# Substitutions in a minibinder against a Clostridium minor capsid protein

Target, the minor capsid protein of Clostridium sp. KNHs216 or possibly one domain of it: MVEPTPLSVAEQTQISRALIIWLNSFPELPAGVKKLSFQSLPKAGPAMSMGGLAGAVKTAEYIDGSYEAQYPFAIVYRVLPKDDNARLNAQSILNDFGEWMEQQAAFPNIGAGRIVTEVSRTSTPGLAYRDDAGNEDYQGLYVLKYEQEG

Starting binder, 86 residues: SPWNYLDEALYYARKAEETSDEEKKEEYHKKTRELADEFGRRALRRYLNTKSEEKRKEYREGLERYVRNMGPSEAKLIFGEVLESQ

Co-folded model of the target and the binder:
């Protein structure tokens, strides 16, 4: 099995920059979350962040140098839940975020010669981390797919 | 013959792979695209207009190869151009 070509660091940075701006247009950010930050969360919630995951690769390459690619990413929602209803709500918000992504007619502009073809969920949201103070990080997994001109 | 365009496209694709000069590589990729697309246009026109079942099969196979080589998005663009001009 041939190992797929990773996206360059520069390319991943361009995607992340455009993607976080686009994600911040989500109209239903939860109470206390004014915006998503990049790879950063305060000690205590409520807060949201976005970051890229492993698997940012070219998925098909063509003889003119053009390619199809994917950029997996996560959204983390840090909360201090009072009860299970709050935990279920945190999951629901991340799922609603994914549903919103999948229903958009306009995708992020990730640079010249690139056309985003899909932004969608790749998992059910779940608990990723809990600290000693009771903060919990809920994580949703998503993918951005695009085509690059040769 | 349309097949000459495909052969030449593959030649420049190999040249692009062999060079480390990014400016030359870009030039070879551009030539590859132009020649492959010309094959696509001519092969599709022949496919649509030939009365020969043997030739139709040959052009169908060539067009399938073109789609694999250039991808569905480029093929859709090029085939759309041809179909609109028919």
């Amino acid at each position: 099995m041939v190992e797929p070509t990773p996206l360059s660091v520069a390319e991943q940075t361009q995607i992340s920059r455009a993607l976080i701006i686009w994600l911040n247009s989500f109209p239903e950010l939860p109470a206390g979350v004014k915006k998503l930050s990049f790879q950063s969360l305060p000690k205590a919630g409520p807060a949201m962040s976005m970051g890229g995951l492993a698997g940012a690769v070219k998925t098909a390459e063509y003889i003119d140098g053009s390619y199809e690619a994917q950029y997996p990413f996560a959204i983390v929602y840090r909360v201090l839940p009072k009860d299970d209803n709050a935990r279920l709500n945190a999951q629901s918000i991340l799922n609603d975020f994914g549903e919103w992504m999948e229903q958009q007619a306009a995708f992020p502009n990730i640079g010249a010669g690139r056309i985003v073809t899909e932004v969608s969920r790749t998992s059910t949201p779940g608990l990723a981390y809990r600290d000693d103070a009771g903060n919990e990080d809920y994580q949703g997994l998503y993918v951005l797919k695009y085509e690059q001109e040769g | 013959s349309p097949w000459n365009y495909l052969d030449e496209a593959l030649y420049y694709a190999r040249k692009a792979e062999e060079t480390s000069d990014e400016e030359k590589k870009e030039e070879y990729h551009k030539k590859t695209r132009e020649l492959a697309d010309e094959f696509g246009r001519r092969a599709l026109r022949r496919y649509l207009n030939t009365k020969s079942e043997e030739k139709r099969k040959e052009y169908r196979e060539g067009l399938e190869r073109y789609v694999r080589n250039m991808g569905p998005s480029e093929a859709k663009l090029i085939f759309g151009e041809v179909l609109e001009s028919q």

The target site combines strand residues Tyr62, Gly65, Ser66, Glu68, Ile115, Thr117 and Glu147 with loop residues Ile63, Asp64, Glu149 and Gly150. It offers hydrophobic side chains among several acidic ones. All structures and effects on binding here come from computer prediction, and none is measured.

From binder helix 2, His29 lies against target Asp64 and Gly65, Thr32 against Ile63 and Asp64, and Arg33 forms a salt bridge with Asp64. Binder Asn69, in helix 3, packs against Ile63 and shares a backbone-to-backbone hydrogen bond with it. Met70, in the following loop, touches Ile63 and Asp64, and Ser73 in helix 4 hydrogen-bonds to target Glu147.

Each step modifies the baseline, the best design so far, which begins as the starting binder.

## Step 1: N4D+G71A

Following N4D+G71A, the binder is predicted to bind much more weakly. Binder Asn4, in helix 1, has no stable target contact, and loop residue Gly71 only grazes target Tyr62. The variant adds a negative charge and a methyl group, and it has no reliable bound pose. The original contacts do not explain so large a loss. The baseline stays.

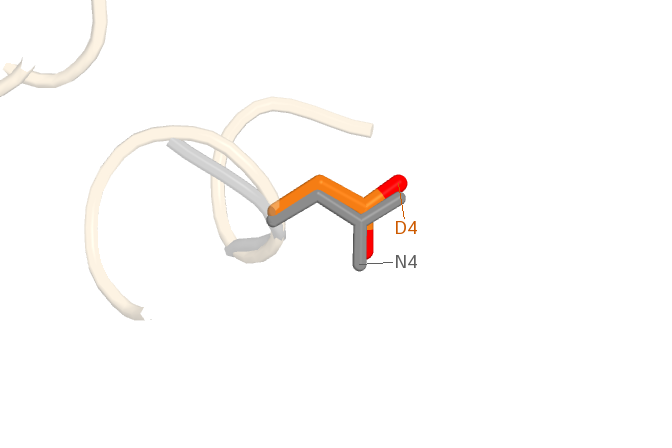
N4D, overlaid on the baseline pose, with the old side chain gray and the new one orange; target residues would be blue, but none is near enough to draw. Only one of the repeated predictions is pictured each time, with dashes for its possible hydrogen bonds; the text goes by what most predictions agree on, which may be fewer bonds.

## Step 2: G40A+N69I+G71A

The predicted binding outcome for G40A+N69I+G71A is a large loss against the baseline. Binder Gly40, in helix 2, has no steady hold on the target, while Asn69 and Gly71 sit beside target Ile63 and Tyr62. The model cannot place this variant with confidence. G71A is common to both losses so far, but it is never tested alone. Nothing carries forward.

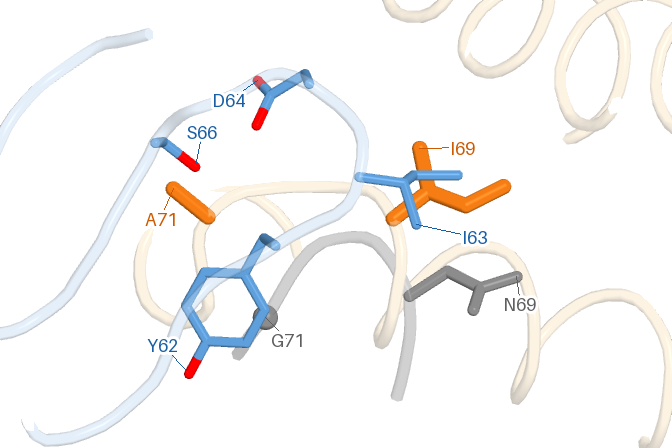
N69I and G71A, overlaid on the baseline pose, near target Tyr62, Ile63, Asp64 and Ser66.

## Step 3: A43V+N69I+L77K

Next to the baseline, the A43V+N69I+L77K variant is predicted to bind better. Binder Ile69 keeps the backbone hydrogen bond and the packing that Asn69 had with target Ile63, now with a hydrophobic side chain that plausibly suits this neighbor better. Positions 43 (helix 2) and 77 (helix 4) make no lasting target contact before or after. N69I also appears in the loss at step 2, so the credit belongs to the combination. All three substitutions enter the baseline.

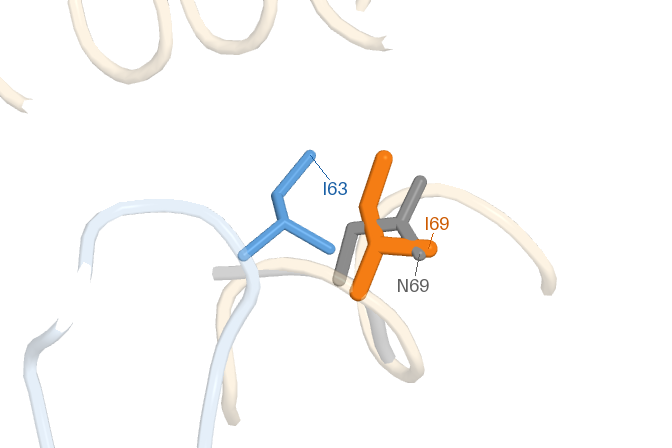
N69I beside target Ile63.

## Step 4: A13Q+M70A+G71A

For A13Q+M70A+G71A, the model expects binding to fall sharply. Binder Ala13, in helix 1, brushes target Ile63, Met70 rests on Ile63 and Asp64, and Gly71 skims Tyr62. No dependable pose remains. Glutamine may crowd Ile63 while Ala70 gives up packing surface, but these effects cannot be separated. The baseline is unchanged.

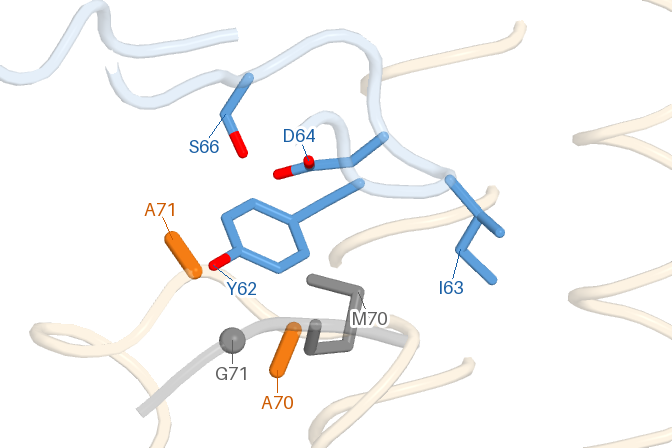
M70A and G71A, overlaid on the baseline pose, with target Tyr62, Ile63, Asp64 and Ser66.

## Step 5: A13E+R68M+M70L

It would seem that A13E+R68M+M70L leaves predicted affinity far lower. Binder Glu13 puts a carboxylate where alanine bordered the hydrophobic target Ile63. R68M removes a positive charge from helix 3, at a position in light contact with Tyr62, and M70L reshapes the side chain lying on Ile63 and Asp64. The variant has no trustworthy pose, and the shift toward negative charge may suit this acidic site poorly. It is dropped.

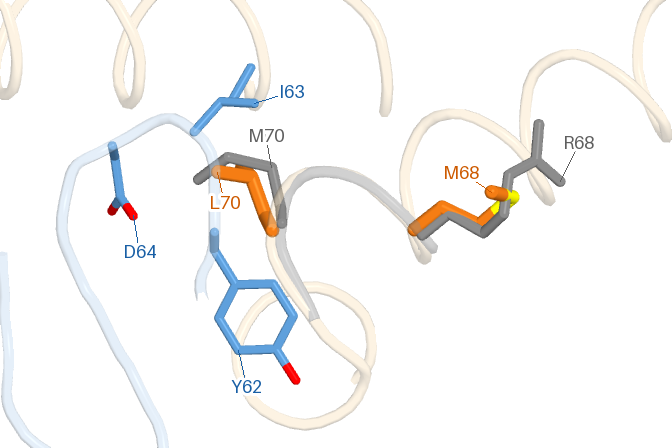
M70L and R68M, overlaid on the baseline pose, near target Tyr62, Ile63 and Asp64.

## Step 6: A13S+R33M+G71N

Following A13S+R33M+G71N, modelled binding is much weaker, with no convincing placement on the target. Methionine cannot form the salt bridge that binder Arg33 makes with target Asp64, which is one likely cost. Binder Ser13 and Asn71 also bring polar groups to positions bordering target Ile63 and Tyr62. The baseline holds.

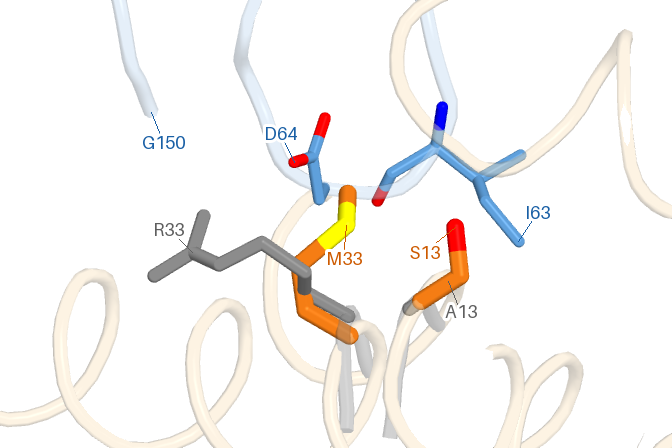
R33M and A13S, overlaid on the baseline pose, with target Ile63, Asp64 and Gly150.

## Step 7: H29Y+R33M+A36Q

The computed outcome for H29Y+R33M+A36Q is a heavy loss of binding. All three positions lie on binder helix 2: His29 covers target Asp64 and Gly65, Arg33 pairs with Asp64, and Ala36 just reaches Ile63. The variant removes the charge partner of Asp64 and enlarges the side chains on either side, any of which could explain why no firm pose emerges. None is kept.

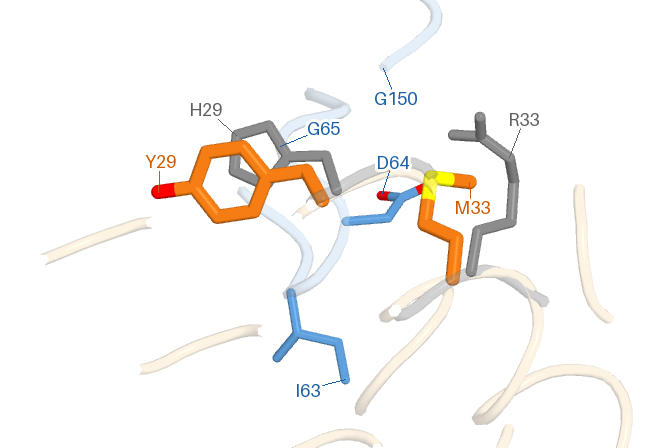
H29Y and R33M, overlaid on the baseline pose, near target Ile63, Asp64, Gly65 and Gly150.

## Step 8: E26K+H29K+I69L

Compared with the baseline, the E26K+H29K+I69L variant is expected to bind about equally well. Binder Lys29 lies against target Asp64 and Gly65 as histidine did, without gaining a salt bridge. Leu69 preserves both the packing and the backbone hydrogen bond with target Ile63. Position 26, in helix 2, remains out of steady contact. Positions 29 and 69 thus appear to allow some variation, but with no gain the baseline stays.

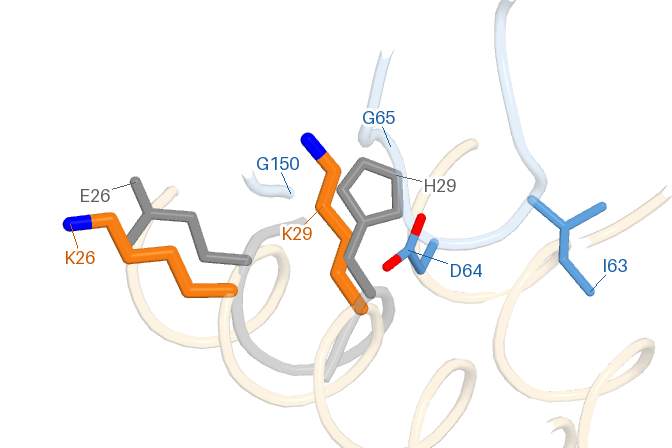
H29K and E26K, with target Ile63, Asp64, Gly65 and Gly150.

## Step 9: R33Y+A36L+I69L

For R33Y+A36L+I69L, the model expects binding to drop steeply, and it offers no reliable pose. Binder Leu69 is tolerated in step 8, so suspicion falls on the other two substitutions. Tyr33 lacks the positive charge that paired with target Asp64, and Leu36 may be too bulky where alanine already touches Ile63. The variant is set aside.

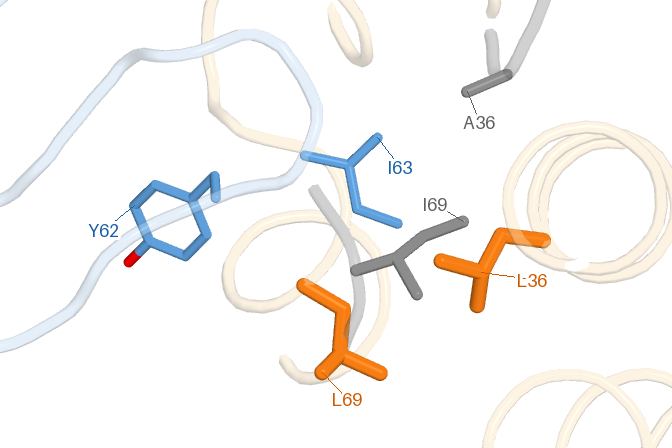
I69L and A36L near target Tyr62 and Ile63.

## Step 10: H29K+M70V+G71M

H29K+M70V+G71M would seem to leave predicted affinity about where it was, although the contacts shift considerably. Binder Met71 spreads over target Tyr62, Ser66, Tyr67, Glu68 and Glu147. Binder Leu10 and Ala13 now pack against Ile63, and Pro72 against Tyr62.

In exchange, binder Val70 loses methionine's hold on Ile63 and Asp64 and only grazes Tyr62, while Lys29 keeps Asp64 but not Gly65. The gains and losses may cancel. The baseline is retained.

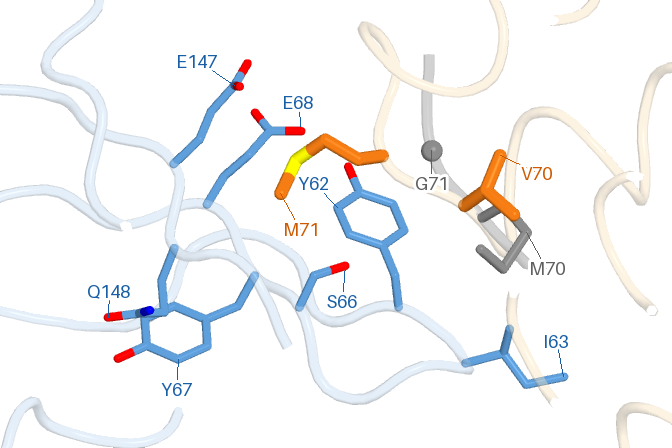
G71M and M70V, with target residues including Tyr62, Ile63, Ser66, Tyr67, Glu68 and Glu147.

## Step 11: A13I+A36R+I69S

Following A13I+A36R+I69S, the binder is predicted to hold the target far more weakly, with no settled pose. All three binder positions face target Ile63. The two alanines that lightly touch it become large residues, while the isoleucine packed against it becomes small and polar. Crowding at 13 and 36 and lost hydrophobic contact at 69 are both plausible causes. The baseline stands.

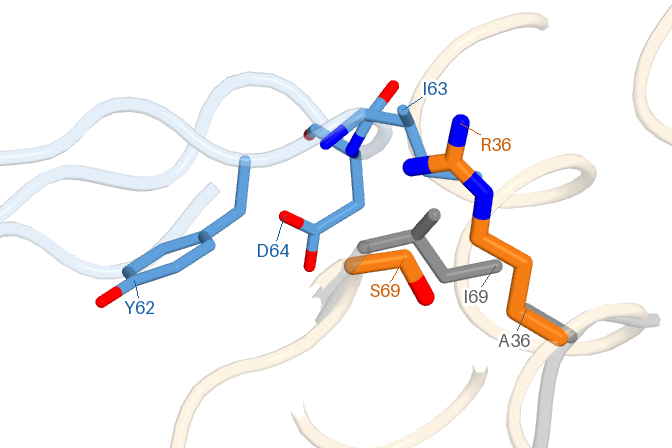
I69S and A36R, overlaid on the baseline pose, near target Tyr62, Ile63 and Asp64.

## Step 12: E26K+E74R

The predicted binding outcome for E26K+E74R is a gain over the baseline. Neither binder position 26 in helix 2 nor 74 in helix 4 has a stable target contact, before or after, so direct contacts do not explain it. Replacing two acidic residues with basic ones may improve long-range attraction to the acidic site. E26K is also part of the even result in step 8, so added positive charge is no guarantee. Both substitutions join the baseline.

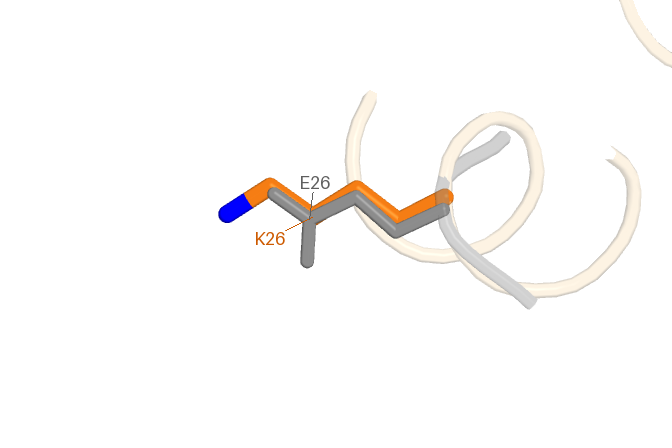
E26K, with no target residue close enough to be drawn.

## Step 13: N4D+L44F+G71A

Next to the baseline, the N4D+L44F+G71A variant binds better in the prediction. Binder Ala71 packs against target Tyr62, which glycine only skimmed. Pro72, in helix 4, gains packing on Tyr62 and Glu68, and Ser73 adds a backbone hydrogen bond to Glu147, while Met70 lets go of Ile63. Binder positions 4 and 44 (helix 2) still make no steady target contact.

N4D+G71A is the pair behind the large loss in step 1. Its effect therefore seems to depend on Phe44, on the substitutions adopted since, or on both. All three carry forward.

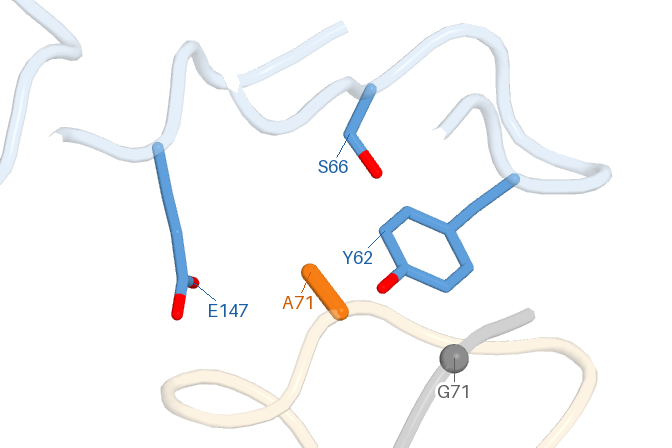
G71A with target Tyr62, Ser66 and Glu147.

## Step 14: H29Y+A71G+P72G

For H29Y+A71G+P72G, the model expects binding to fall. Binder Tyr29 reaches target Ile63 as well as Asp64 and Gly65. However, Gly71 returns to a glancing contact with Tyr62, Gly72 loses proline's packing on Tyr62, Glu68 and Glu147, and Ser73 loses its backbone hydrogen bond to Glu147. Adjacent glycines probably loosen the start of helix 4 as well as removing contact surface. The baseline stays.

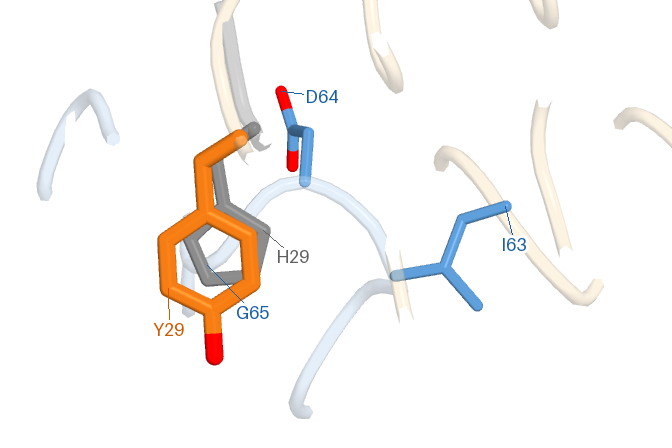
H29Y beside target Ile63, Asp64 and Gly65.

## Step 15: I69V+P72L

It would seem that I69V+P72L leaves computed affinity much lower, and the bound pose becomes unreliable. Binder Val69 has less side chain to offer target Ile63. Leu72 replaces the compact, rigid ring that sits on Tyr62, Glu68 and Glu147. Together with step 14, this suggests that proline's shape matters, though neither step isolates it. The variant is not kept.

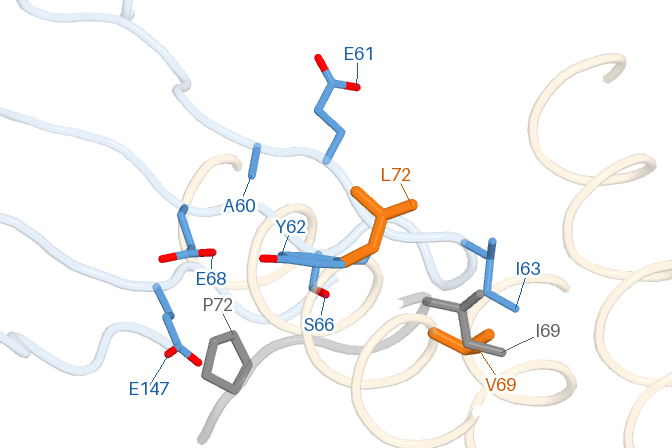
P72L and I69V, overlaid on the baseline pose, with target residues including Tyr62, Ile63, Glu68 and Glu147.

## Step 16: A13L+R33Q+I69K

Following A13L+R33Q+I69K, predicted binding is far weaker, and the model finds no credible pose. Binder Gln33 can donate hydrogen bonds but cannot replace arginine's charge pairing with target Asp64. Leu13 adds bulk beside target Ile63, and Lys69 brings a charge to that same hydrophobic residue. Any of these could contribute, and the baseline is unchanged.

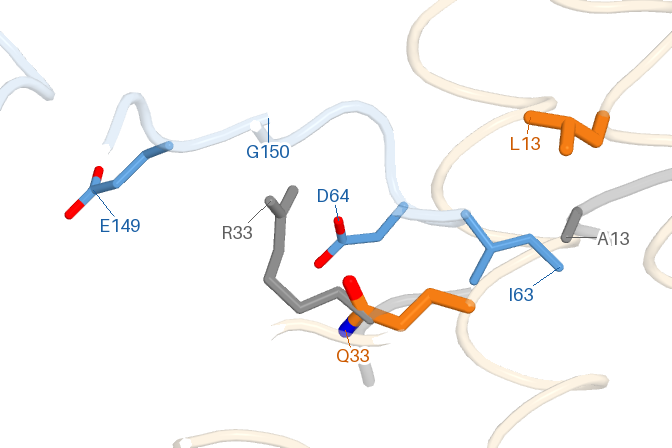
R33Q and A13L, overlaid on the baseline pose, near target Ile63, Asp64, Glu149 and Gly150.

## The resulting design

The best design is the one from step 13, carrying N4D+E26K+A43V+L44F+N69I+G71A+E74R+L77K. It is predicted to bind far better than the starting binder, and its interface is modelled with confidence.

Final binder: SPWDYLDEALYYARKAEETSDEEKKKEYHKKTRELADEFGRRVFRRYLNTKSEEKRKEYREGLERYVRIMAPSRAKKIFGEVLESQ

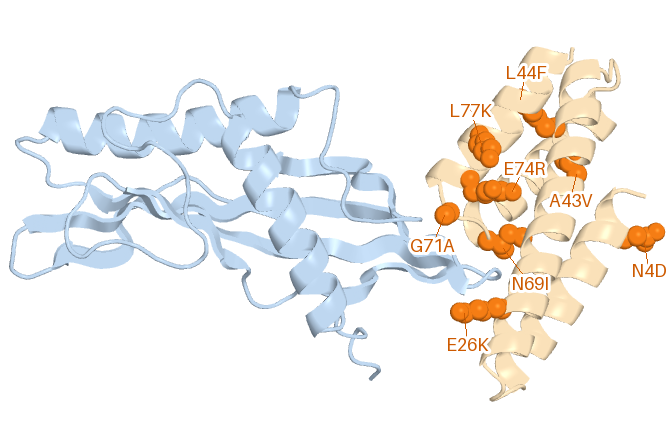
The whole final complex, with the target pale blue, the binder pale orange and side chains that differ from the start as orange spheres.

## What this target wants from a binder

The predictions favor a binder that surrounds target Ile63 and Asp64. On helix 2, that means Arg33 for the salt bridge to Asp64, Thr32 against both residues, and histidine or lysine at 29. Position 69 does best as a hydrophobic residue, isoleucine or leucine, with its backbone hydrogen-bonded to Ile63.

The adjoining stretch carries the rest of the interface: binder Met70 on target Asp64, Ala71 on Tyr62, Pro72 on Tyr62, Glu68 and Glu147, and Ser73 hydrogen-bonded to Glu147. Ala71 is favored only in the later sequence context. Basic residues outside the contact patch, at binder positions 26, 74 and 77, accompany predicted gains and may complement the acidic site.

The predictions argue against replacing binder Arg33 or Pro72, enlarging Ala13 or Ala36, and putting a polar or shorter side chain in place of Ile69. Every variant with such a change fares worse, but each carries other substitutions too, so these cautions rest on recurring patterns and not on isolated effects.